Changing an antibody Fv against a bacterial helix-turn-helix transcriptional regulator

Target sequence: MKLAEYLKKHNLTHEEFAEKIQVSRPLVTRLLNKTRNPSAHLMKLIEDVTDGEVTMQDLFNPDSPSRLKSKQKKKTEKP

Starting Fv: VH: EVQLVESGGGLVQPGGSLRLSCAASGFTFSSYSMHWVRQAPGKGLEWVGAIRLSDGYINYADSVKGRFTISADTSKNTAYLQMNSLRAEDTAVYYCARLNFLGRILSLDYWGQGTLVTVSS VL: DIQMTQSPSSLSASVGDRVTITCRASQVVSILFAWYQQKPGKAPKLLIYARTKLESGVPSRFSGSGSGTDFTLTISSLQPEDFATYYCQQSWSTPYTFGQGTKVEIK

Folding the sequences together gives this model.
């Protein structure tokens, strides 16, 4: 199911869910607004924490800005 | 290998103070949450509080709020429990434990050996 | 706060017996549920995480099951080294809470 449906089903605020996945509340809000694909690591964590109710496929958007962010990371060498 | 070693336990009078340490090794300390759990003699486990080391977020059980302070020094890979205004009911073995939120889905996967705190006249 | 109620508080069984320990949560904790084993004079040890998954090095005679608010730890063939106290725990919300413990004694 979609993340928004999961939060409604379990009566969870963005802050409560952020605590479960150990991230900031704004990150949860961005996931719900579909402004960014989460990393594969975060998608797996959400799938595990929700007992498979929210899958990695439910979280992935192939047209997301995260494709652009991955391309920009290739241009900038990490330390 | 992951290791957690508590220290600083001992005998203290009611109203006294004690500082416990939890020295960590064998993992990236700043990537985890460190939890304090206590066990009174012959009793069950009671969660005391935790520090999330990625951003410094701290939470306490109601029974210790205002008396206990959790902190950490990431340069020493060490978490601390400052205990003030100690009461007889704080007598327990104090454990530190690592919360593994990714690989163990929010479970305490490694525990120290514990340190005994005795609060007695 | 989420209350975790274990049953029984203690039991005695013979080597080879099937042992079952139950834990009830006062509200749904989903997969954020674990079992710990504690032997006398030692720290607790993670036994089962995520409701059903065995920690590394835990014998296959241990299993976890349940859903909603009712959870079960099963030892399919009790061994002498399984003498211990067992605790359930929820990590759905802080404060994280443990059951009262179940002491398993070998006859």
């Amino acid at each position: 199911m979609k993340l928004a449906e999961y939060l409604k089903k379990h009566n969870l605020t963005h802050e409560e869910f952020a605590e479960k996945i150990q991230v900031s509340r704004p990150l949860v809000t961005r996931l719900l607004n579909k402004t960014r694909n989460p990393s594969a690591h975060l998608m797996k964590l959400i799938e595990d924490v929700t007992d498979g109710e929210v899958t990695m496929q439910d979280l992935f958007n192939p047209d997301s800005p995260s494709r652009l962010k991955s391309k920009q990371k290739k241009k900038t060498e990490k330390p | 290998e992951v290791q957690l070693v508590e220290s600083g336990g001992g005998l203290v009078q009611p109203g006294g103070s004690l500082r416990l340490s939890c020295a960590a090794s064998g993992f990236t300390f700043s990537s985890y949450s460190m939890h304090w759990v206590r066990q009174a003699p012959g009793k069950g486990l009671e969660w005391v509080g935790a520090i999330r080391l990625s951003d410094g977020y701290i939470n306490y059980a109601d029974s210790v709020k205002g008396r206990f302070t959790i902190s950490a020094d990431t340069s020493k890979n060490t978490a601390y429990l400052q205990m003030n205004s100690l009461r007889a009911e704080d007598t327990a073995v104090y454990y530190c434990a690592r919360l593994n939120f990714l690989g163990r889905i929010l479970s305490l996967d490694y525990w120290g050996q514990g340190t005994l705190v005795t609060v007695s006249s | 706060d989420i209350q975790m109620t274990q049953s029984p508080s203690s039991l005695s069984a013979s080597v080879g017996d099937r042992v079952t320990i139950t834990c009830r949560a006062s509200q749904v904790v989903s997969i954020l549920f674990a079992w710990y084993q504690q032997k006398p004079g030692k720290a607790p040890k993670l036994l089962i995480y995520a409701r059903t998954k065995l920690e590394s090095g835990v014998p296959s005679r241990f299993s976890g099951s349940g859903s909603g608010t009712d959870f079960t730890l099963t030892i399919s063939s009790l061994q002498p080294e399984d003498f211990a106290t067992y605790y359930c725990q929820q990590s759905w919300s802080t404060p994280y809470t443990f059951g009262q413990g179940t002491k398993v004694e070998i006859k």

The site spans helical target residues Y6, E15, E16, A18, E19, K20, H41, L45, D48 and V49, and loop residues L12, Q22, V23, S24 and D51. All structures and binding effects here come from computation, and none has been measured. Numbering is sequential along each chain. Antibody residues are marked heavy or light, and the template is the best design so far.

At the start, heavy S33 hydrogen-bonds to target Q22, which heavy R52 and F101 also contact. In CDR-H3, heavy F101, L102, I105 and L106 together cover target H41, L45, D48, V49 and K20. Light I31 lies against target D51, and light R51 forms a salt bridge with it. Light L32 and W92 meet target K20, with W92 also reaching target H10 and L12.

Design 1 combines heavy S33T, R52S and L102I with light T94A. Predicted affinity falls. No reliable binding mode emerges, so new contacts cannot be read. Two changes alter the surroundings of target Q22, and isoleucine moves a branch toward the backbone where heavy L102 meets target H41 and L45. Any could be responsible.

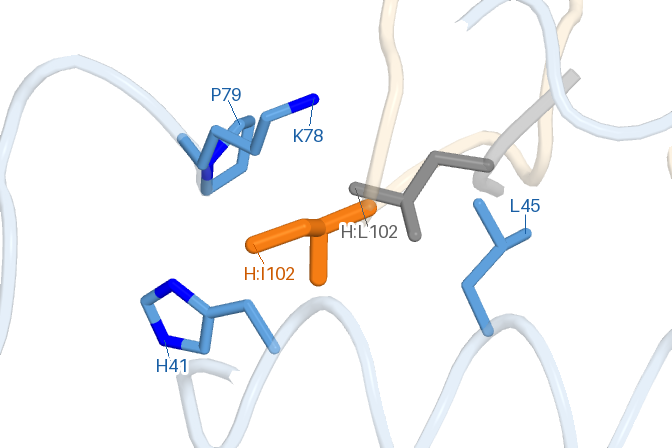
Heavy L102I near target H41 and L45, with the old side chain gray, the new one orange and target residues blue. Each close-up shows one of several predicted models, with close polar atoms joined by dashes; the text goes by what most predictions agree on, which may be fewer bonds.

Design 2 makes the single change heavy R52K, and predicted affinity falls sharply. The CDR-H2 arginine rests against target Q22, while the lysine variant has no dependable placement. Both are positive, so arginine's reach or its flat, hydrogen-bonding guanidinium group probably matters beyond charge.

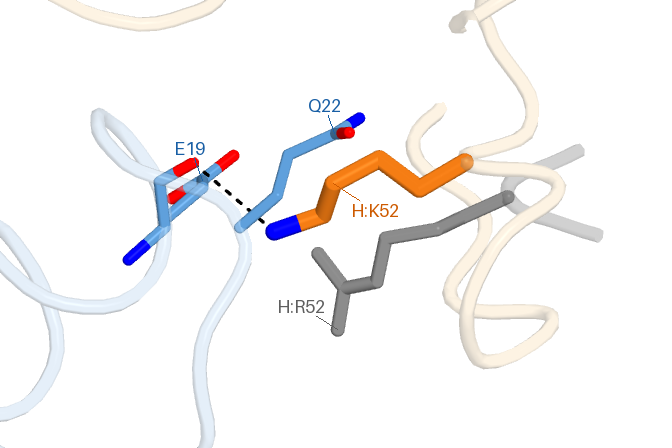
Heavy R52K beside target E19 and Q22.

Design 3, with heavy L102V and L106I and light W92D, is predicted to be deleterious. The complex becomes uncertain. Aspartate removes the broad CDR-L3 ring that covers target H10, L12 and K20, a plausible cost, but two contacting leucines change along with it.

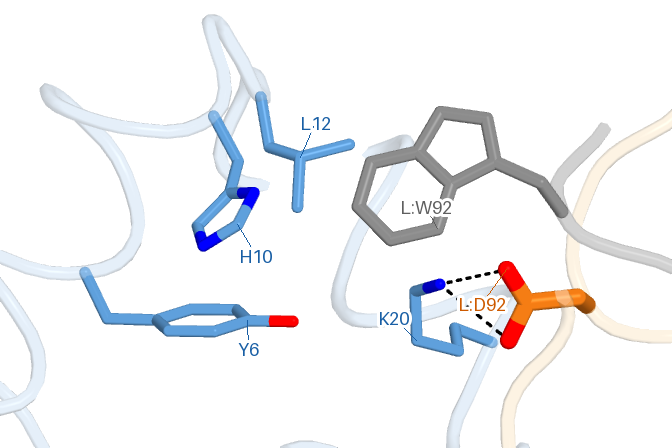
Light W92D with target H10, L12 and K20.

Design 4 carries heavy S33G alone. Predicted affinity rises. The hydrogen bond from CDR-H1 to target Q22 disappears, and heavy L106 gains contact with that glutamine. Removing the side chain may let the loops settle differently around it. This becomes the template, in which heavy N59 and light T94 hydrogen-bond to target E19.

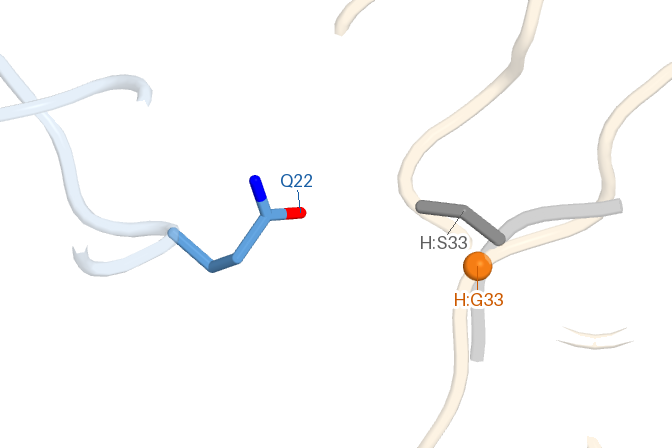
Heavy S33G next to target Q22.

Design 5 brings together heavy R52K and L99F and light S30D and I31W. The set is predicted to be strongly deleterious. The model cannot place it with confidence. Lysine at heavy 52 is already costly alone, and the light changes put a like charge and a bulky ring near target D51.

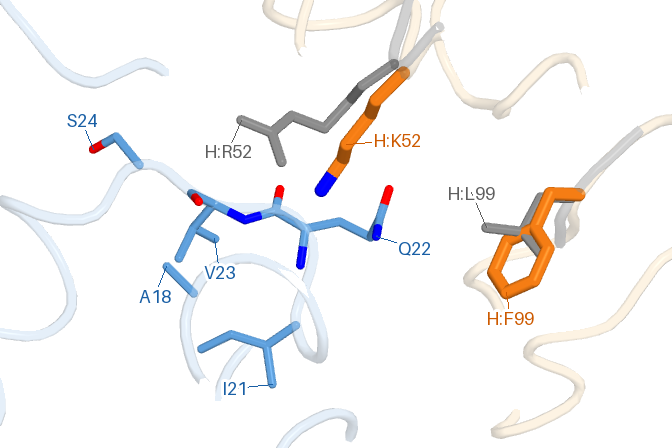
Heavy R52K and L99F, overlaid on the template's pose, near target Q22 and V23.

In design 6, heavy Y57N, L99D, I105L and L106S are together predicted to be neutral. The Fv shifts. Heavy 105 and 106 keep only glancing contacts, heavy N59 loses its bond to target E19, and heavy L102 leaves target L45. In exchange, heavy R52 forms a salt bridge with target E19, heavy F101 meets target I21, and light I31 reaches target D48. Gains seem to offset losses, and the template stays.

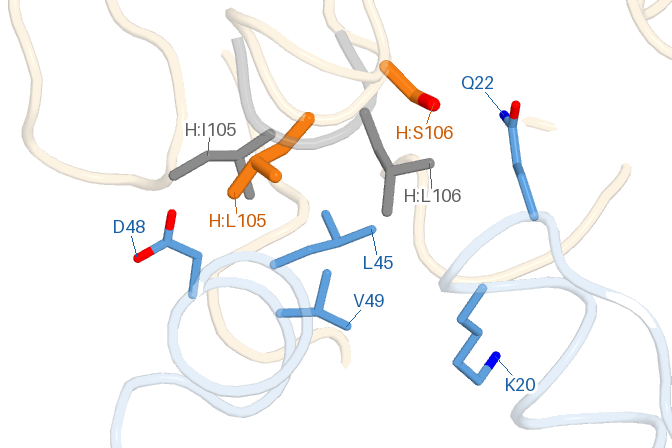
Heavy L106S and I105L with target K20, Q22, L45, D48 and V49.

Design 7 has light S30R, R51N and S93Q, and predicted affinity drops steeply. Its binding mode is unresolved. Neutral asparagine cannot keep the CDR-L2 salt bridge to target D51, which is a likely cost, though not tested separately.

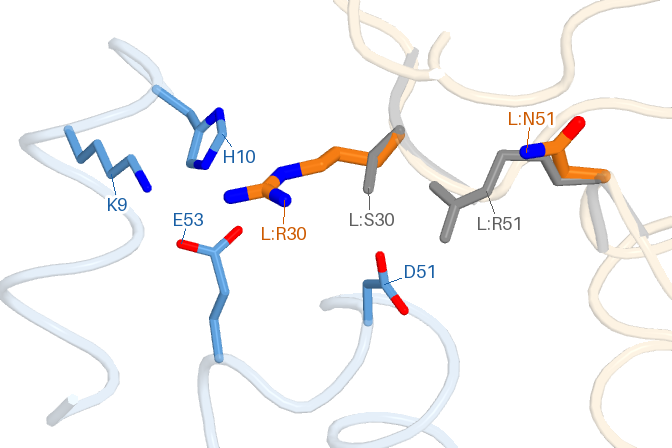
Light S30R and R51N, overlaid on the template's pose, near target D51 and E53.

Design 8 tests heavy L106F, which is predicted to be highly deleterious. Leucine fits against target K20 and Q22, whereas phenylalanine yields no trustworthy complex. Since a set containing serine here is tolerated, the larger, rigid ring probably crowds the space.

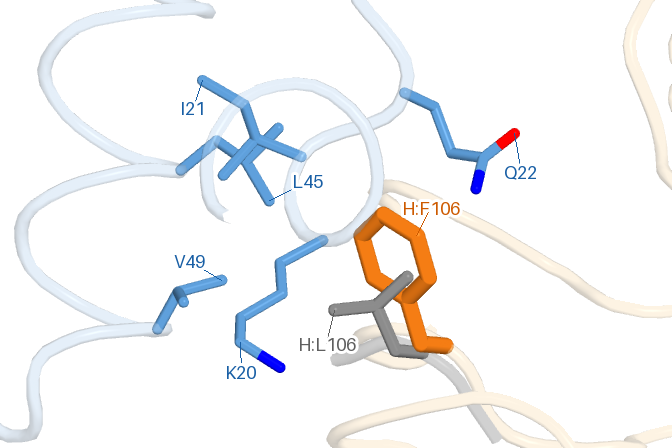
Heavy L106F among target K20, Q22, L45 and V49.

With heavy Y57G and F101S and light L32I in design 9, predicted affinity falls a long way. The Fv has no settled position. Serine strips away the ring lying on target Q22, but a second aromatic is also lost and the light 32 contact with target V49 is reshaped, so the cause stays open.

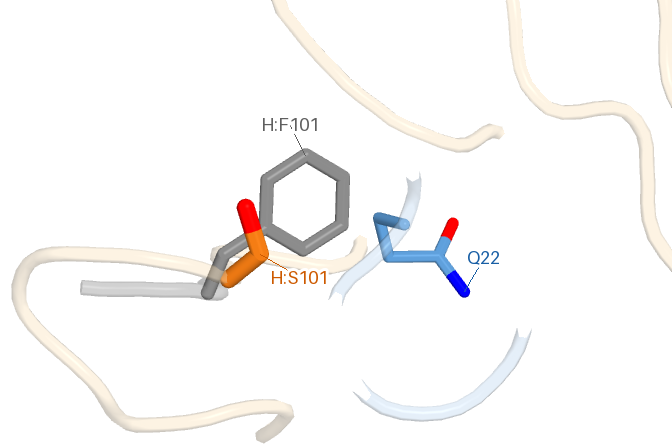
Heavy F101S beside target Q22.

Design 10 joins heavy R52P to light L32S, W92Y and S93L. Predicted affinity falls heavily. No credible arrangement remains. Proline removes the arginine along target Q22 and V23, serine offers target V49 little nonpolar surface, and tyrosine is smaller than the tryptophan spanning target H10, L12 and K20.

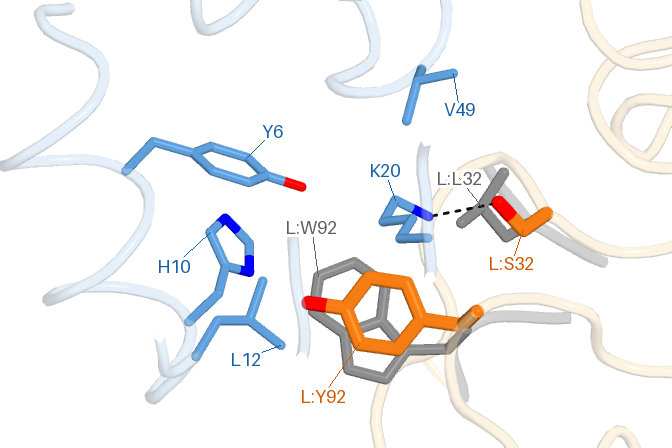
Light W92Y and L32S with target H10, L12, K20 and V49.

Design 11 contains heavy L99V and light S93D, T94S and Y96K, a combination predicted to be very deleterious. Its contacts cannot be assigned. Light T94 both touches and hydrogen-bonds to target E19 in the template. Serine keeps the hydroxyl but loses the methyl, and the neighboring aspartate may repel this acidic patch.

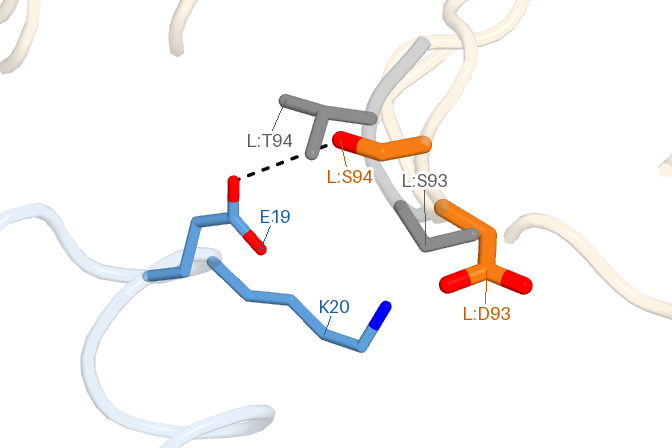
Light T94S and S93D near target E19 and K20.

For design 12, heavy R52L and L99Y with light S93Y, predicted affinity declines sharply. Placement is again doubtful. Leucine lacks the reach and polar tip of arginine beside target Q22 and V23, and that loss could mask whatever the tyrosines do.

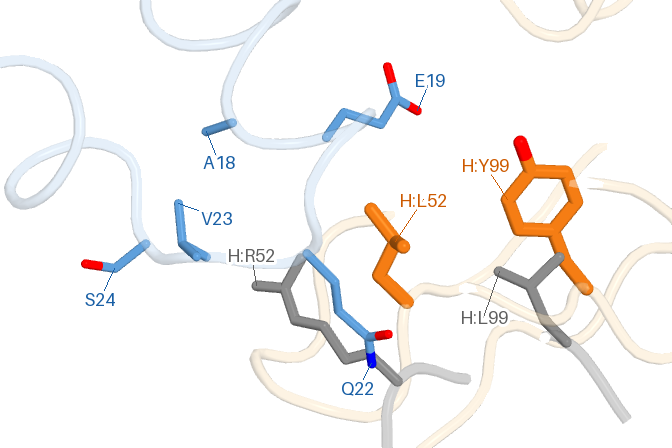
Heavy R52L and L99Y near target E19, Q22 and V23.

Design 13 introduces heavy R52L and N59S and light R51G. These are predicted to be strongly deleterious. The model finds no convincing complex. The changes remove the arginine on target Q22, shorten a hydrogen-bond partner of target E19 and delete the salt bridge to target D51, plausibly weakening both ends of the interface.

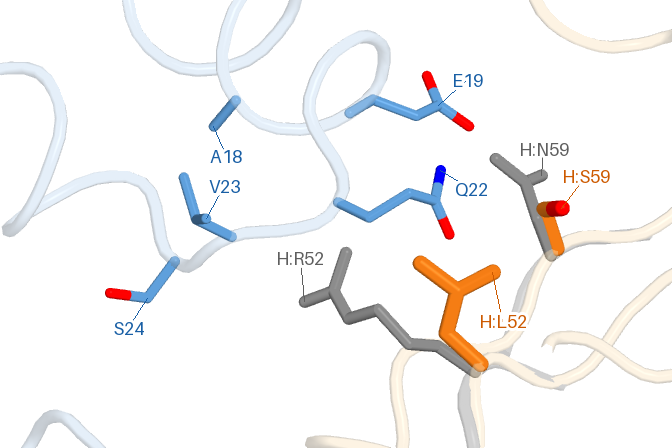
Heavy R52L and N59S, overlaid on the template's pose, near target E19, Q22 and V23.

Design 14 combines heavy G33S and L102Y with light I31T, and predicted affinity rises sharply. The restored serine again hydrogen-bonds to target Q22. Heavy Y102 covers target H41 as well as L45, where leucine reaches only L45 in the template. Light T31 keeps contact with target D51 and hydrogen-bonds to the backbone of target D48, which isoleucine's side chain cannot do. Light S30 also bonds to the backbone of target V49, and heavy L99 and L106 gain contacts with target Q22 and L45, respectively.

This becomes the template. It differs from the start only by heavy Y102 and light T31, so that pair accounts for the predicted gain over the start, in unknown shares.

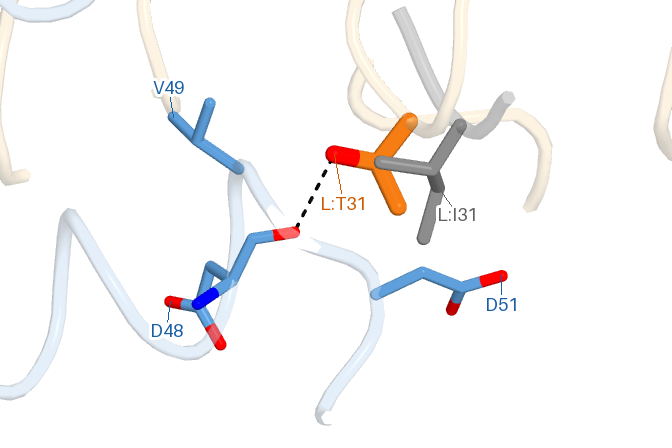
Light I31T with target D48, V49 and D51.

Design 15 makes heavy Y57G and I58A and light T31I. Predicted affinity falls steeply. Isoleucine lies against target V49 and D51 but loses the backbone hydrogen bond, while heavy L99 and L106 withdraw from target Q22. New contacts, including heavy Y102 with target P79, do not appear to compensate. This fits a role for the threonine hydroxyl, although the heavy changes, which have little direct contact, could disturb CDR-H2.

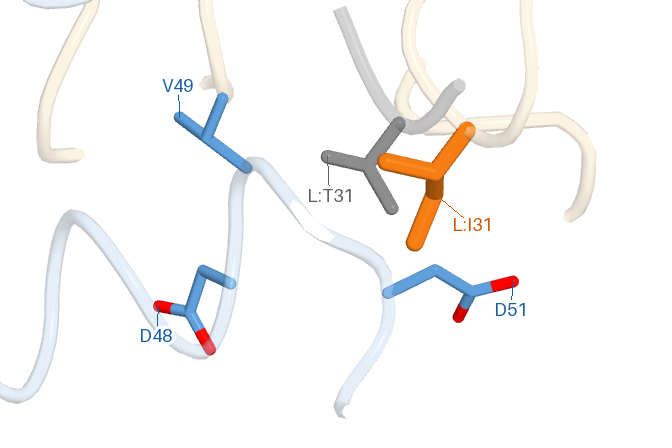
Light T31I beside target D48, V49 and D51.

Design 16, carrying heavy Y102K and I105V and light R51K, is predicted to be deleterious. Light K51 preserves the salt bridge to target D51, and heavy V105 contacts target D48 and V49. Heavy K102, however, only grazes target H41, and both it and heavy L106 lose target L45. Uncovering that nonpolar patch is a plausible cause, alongside the lost bond from heavy N59 to target E19.

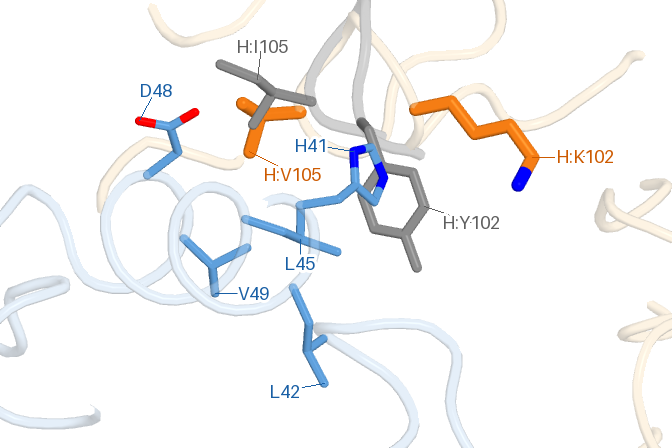
Heavy I105V and Y102K with target H41, L45, D48 and V49.

Design 17 changes only light S93W, and predicted affinity falls sharply. Serine just brushes target K20, and with tryptophan the complex is no longer well defined. The large ring may not fit in this setting, though no contacts are available to show why.

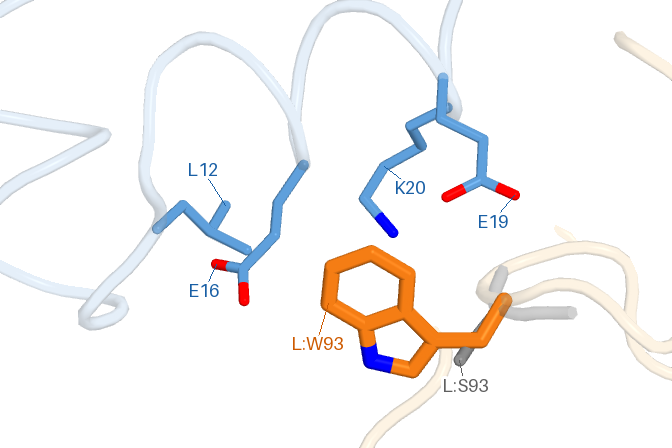
Light S93W near target L12, E16, E19 and K20.

Design 18 combines heavy L99Y, R104G and S107G with light S93W. The set is predicted to be beneficial. Light W93 now lies against target L12 and E16, and heavy Y99 maintains contact with target Q22. Heavy R52 gains a salt bridge to target E19 and a hydrogen bond to the backbone of target V23, and heavy Y57 bonds to target E15. Heavy N59, Y102 and I105 lose target E19, L45 and D48, respectively.

The glycines make little or no contact but may loosen CDR-H3 enough for the Fv to accommodate the tryptophan. The predicted effect of light W93 evidently depends on the heavy changes, although none of those is isolated. All four are kept.

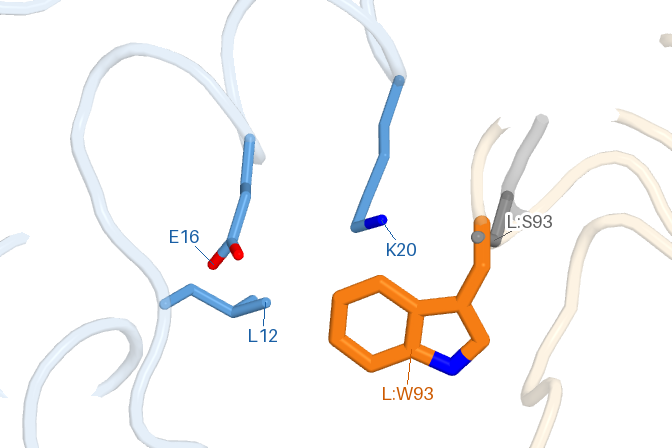
Light S93W with target L12, E16 and K20.

Design 18 is the best overall, with a confidently modelled interface and much higher predicted affinity than the start. It carries heavy L99Y, L102Y, R104G and S107G and light I31T and S93W.

Final Fv: VH: EVQLVESGGGLVQPGGSLRLSCAASGFTFSSYSMHWVRQAPGKGLEWVGAIRLSDGYINYADSVKGRFTISADTSKNTAYLQMNSLRAEDTAVYYCARYNFYGGILGLDYWGQGTLVTVSS VL: DIQMTQSPSSLSASVGDRVTITCRASQVVSTLFAWYQQKPGKAPKLLIYARTKLESGVPSRFSGSGSGTDFTLTISSLQPEDFATYYCQQSWWTPYTFGQGTKVEIK

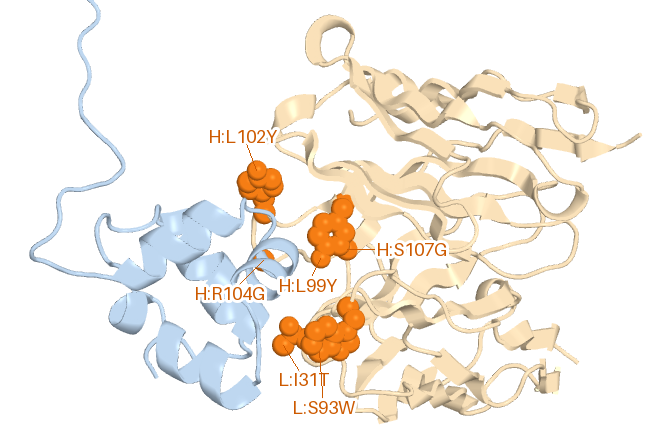
The final complex, with the target pale blue, the Fv pale orange and side chains that differ from the start as orange spheres.

The predictions favor a binder that surrounds target Q22 and supplies polar partners to the acidic residues on either side. Arginine at heavy 52 is the best-supported preference, spanning target E19, Q22 and V23. Aromatics at heavy 99 and 101 flank target Q22, and a small residue suits heavy 33. Tyrosines at heavy 57 and light 96 bond to target E15 and E19, and a positive side chain at light 51 pairs with target D51.

On the target's H41 to V49 helix, the favored design uses rings at heavy 101 and 102, leucine at heavy 106 and a small hydroxyl at light 31 to reach the backbone. Light L32 and W92 cover target K20. Many of these preferences rest on contacts and combined changes. The single changes argue most directly against lysine at heavy 52, phenylalanine at heavy 106, and tryptophan at light 93 without accompanying changes in CDR-H3.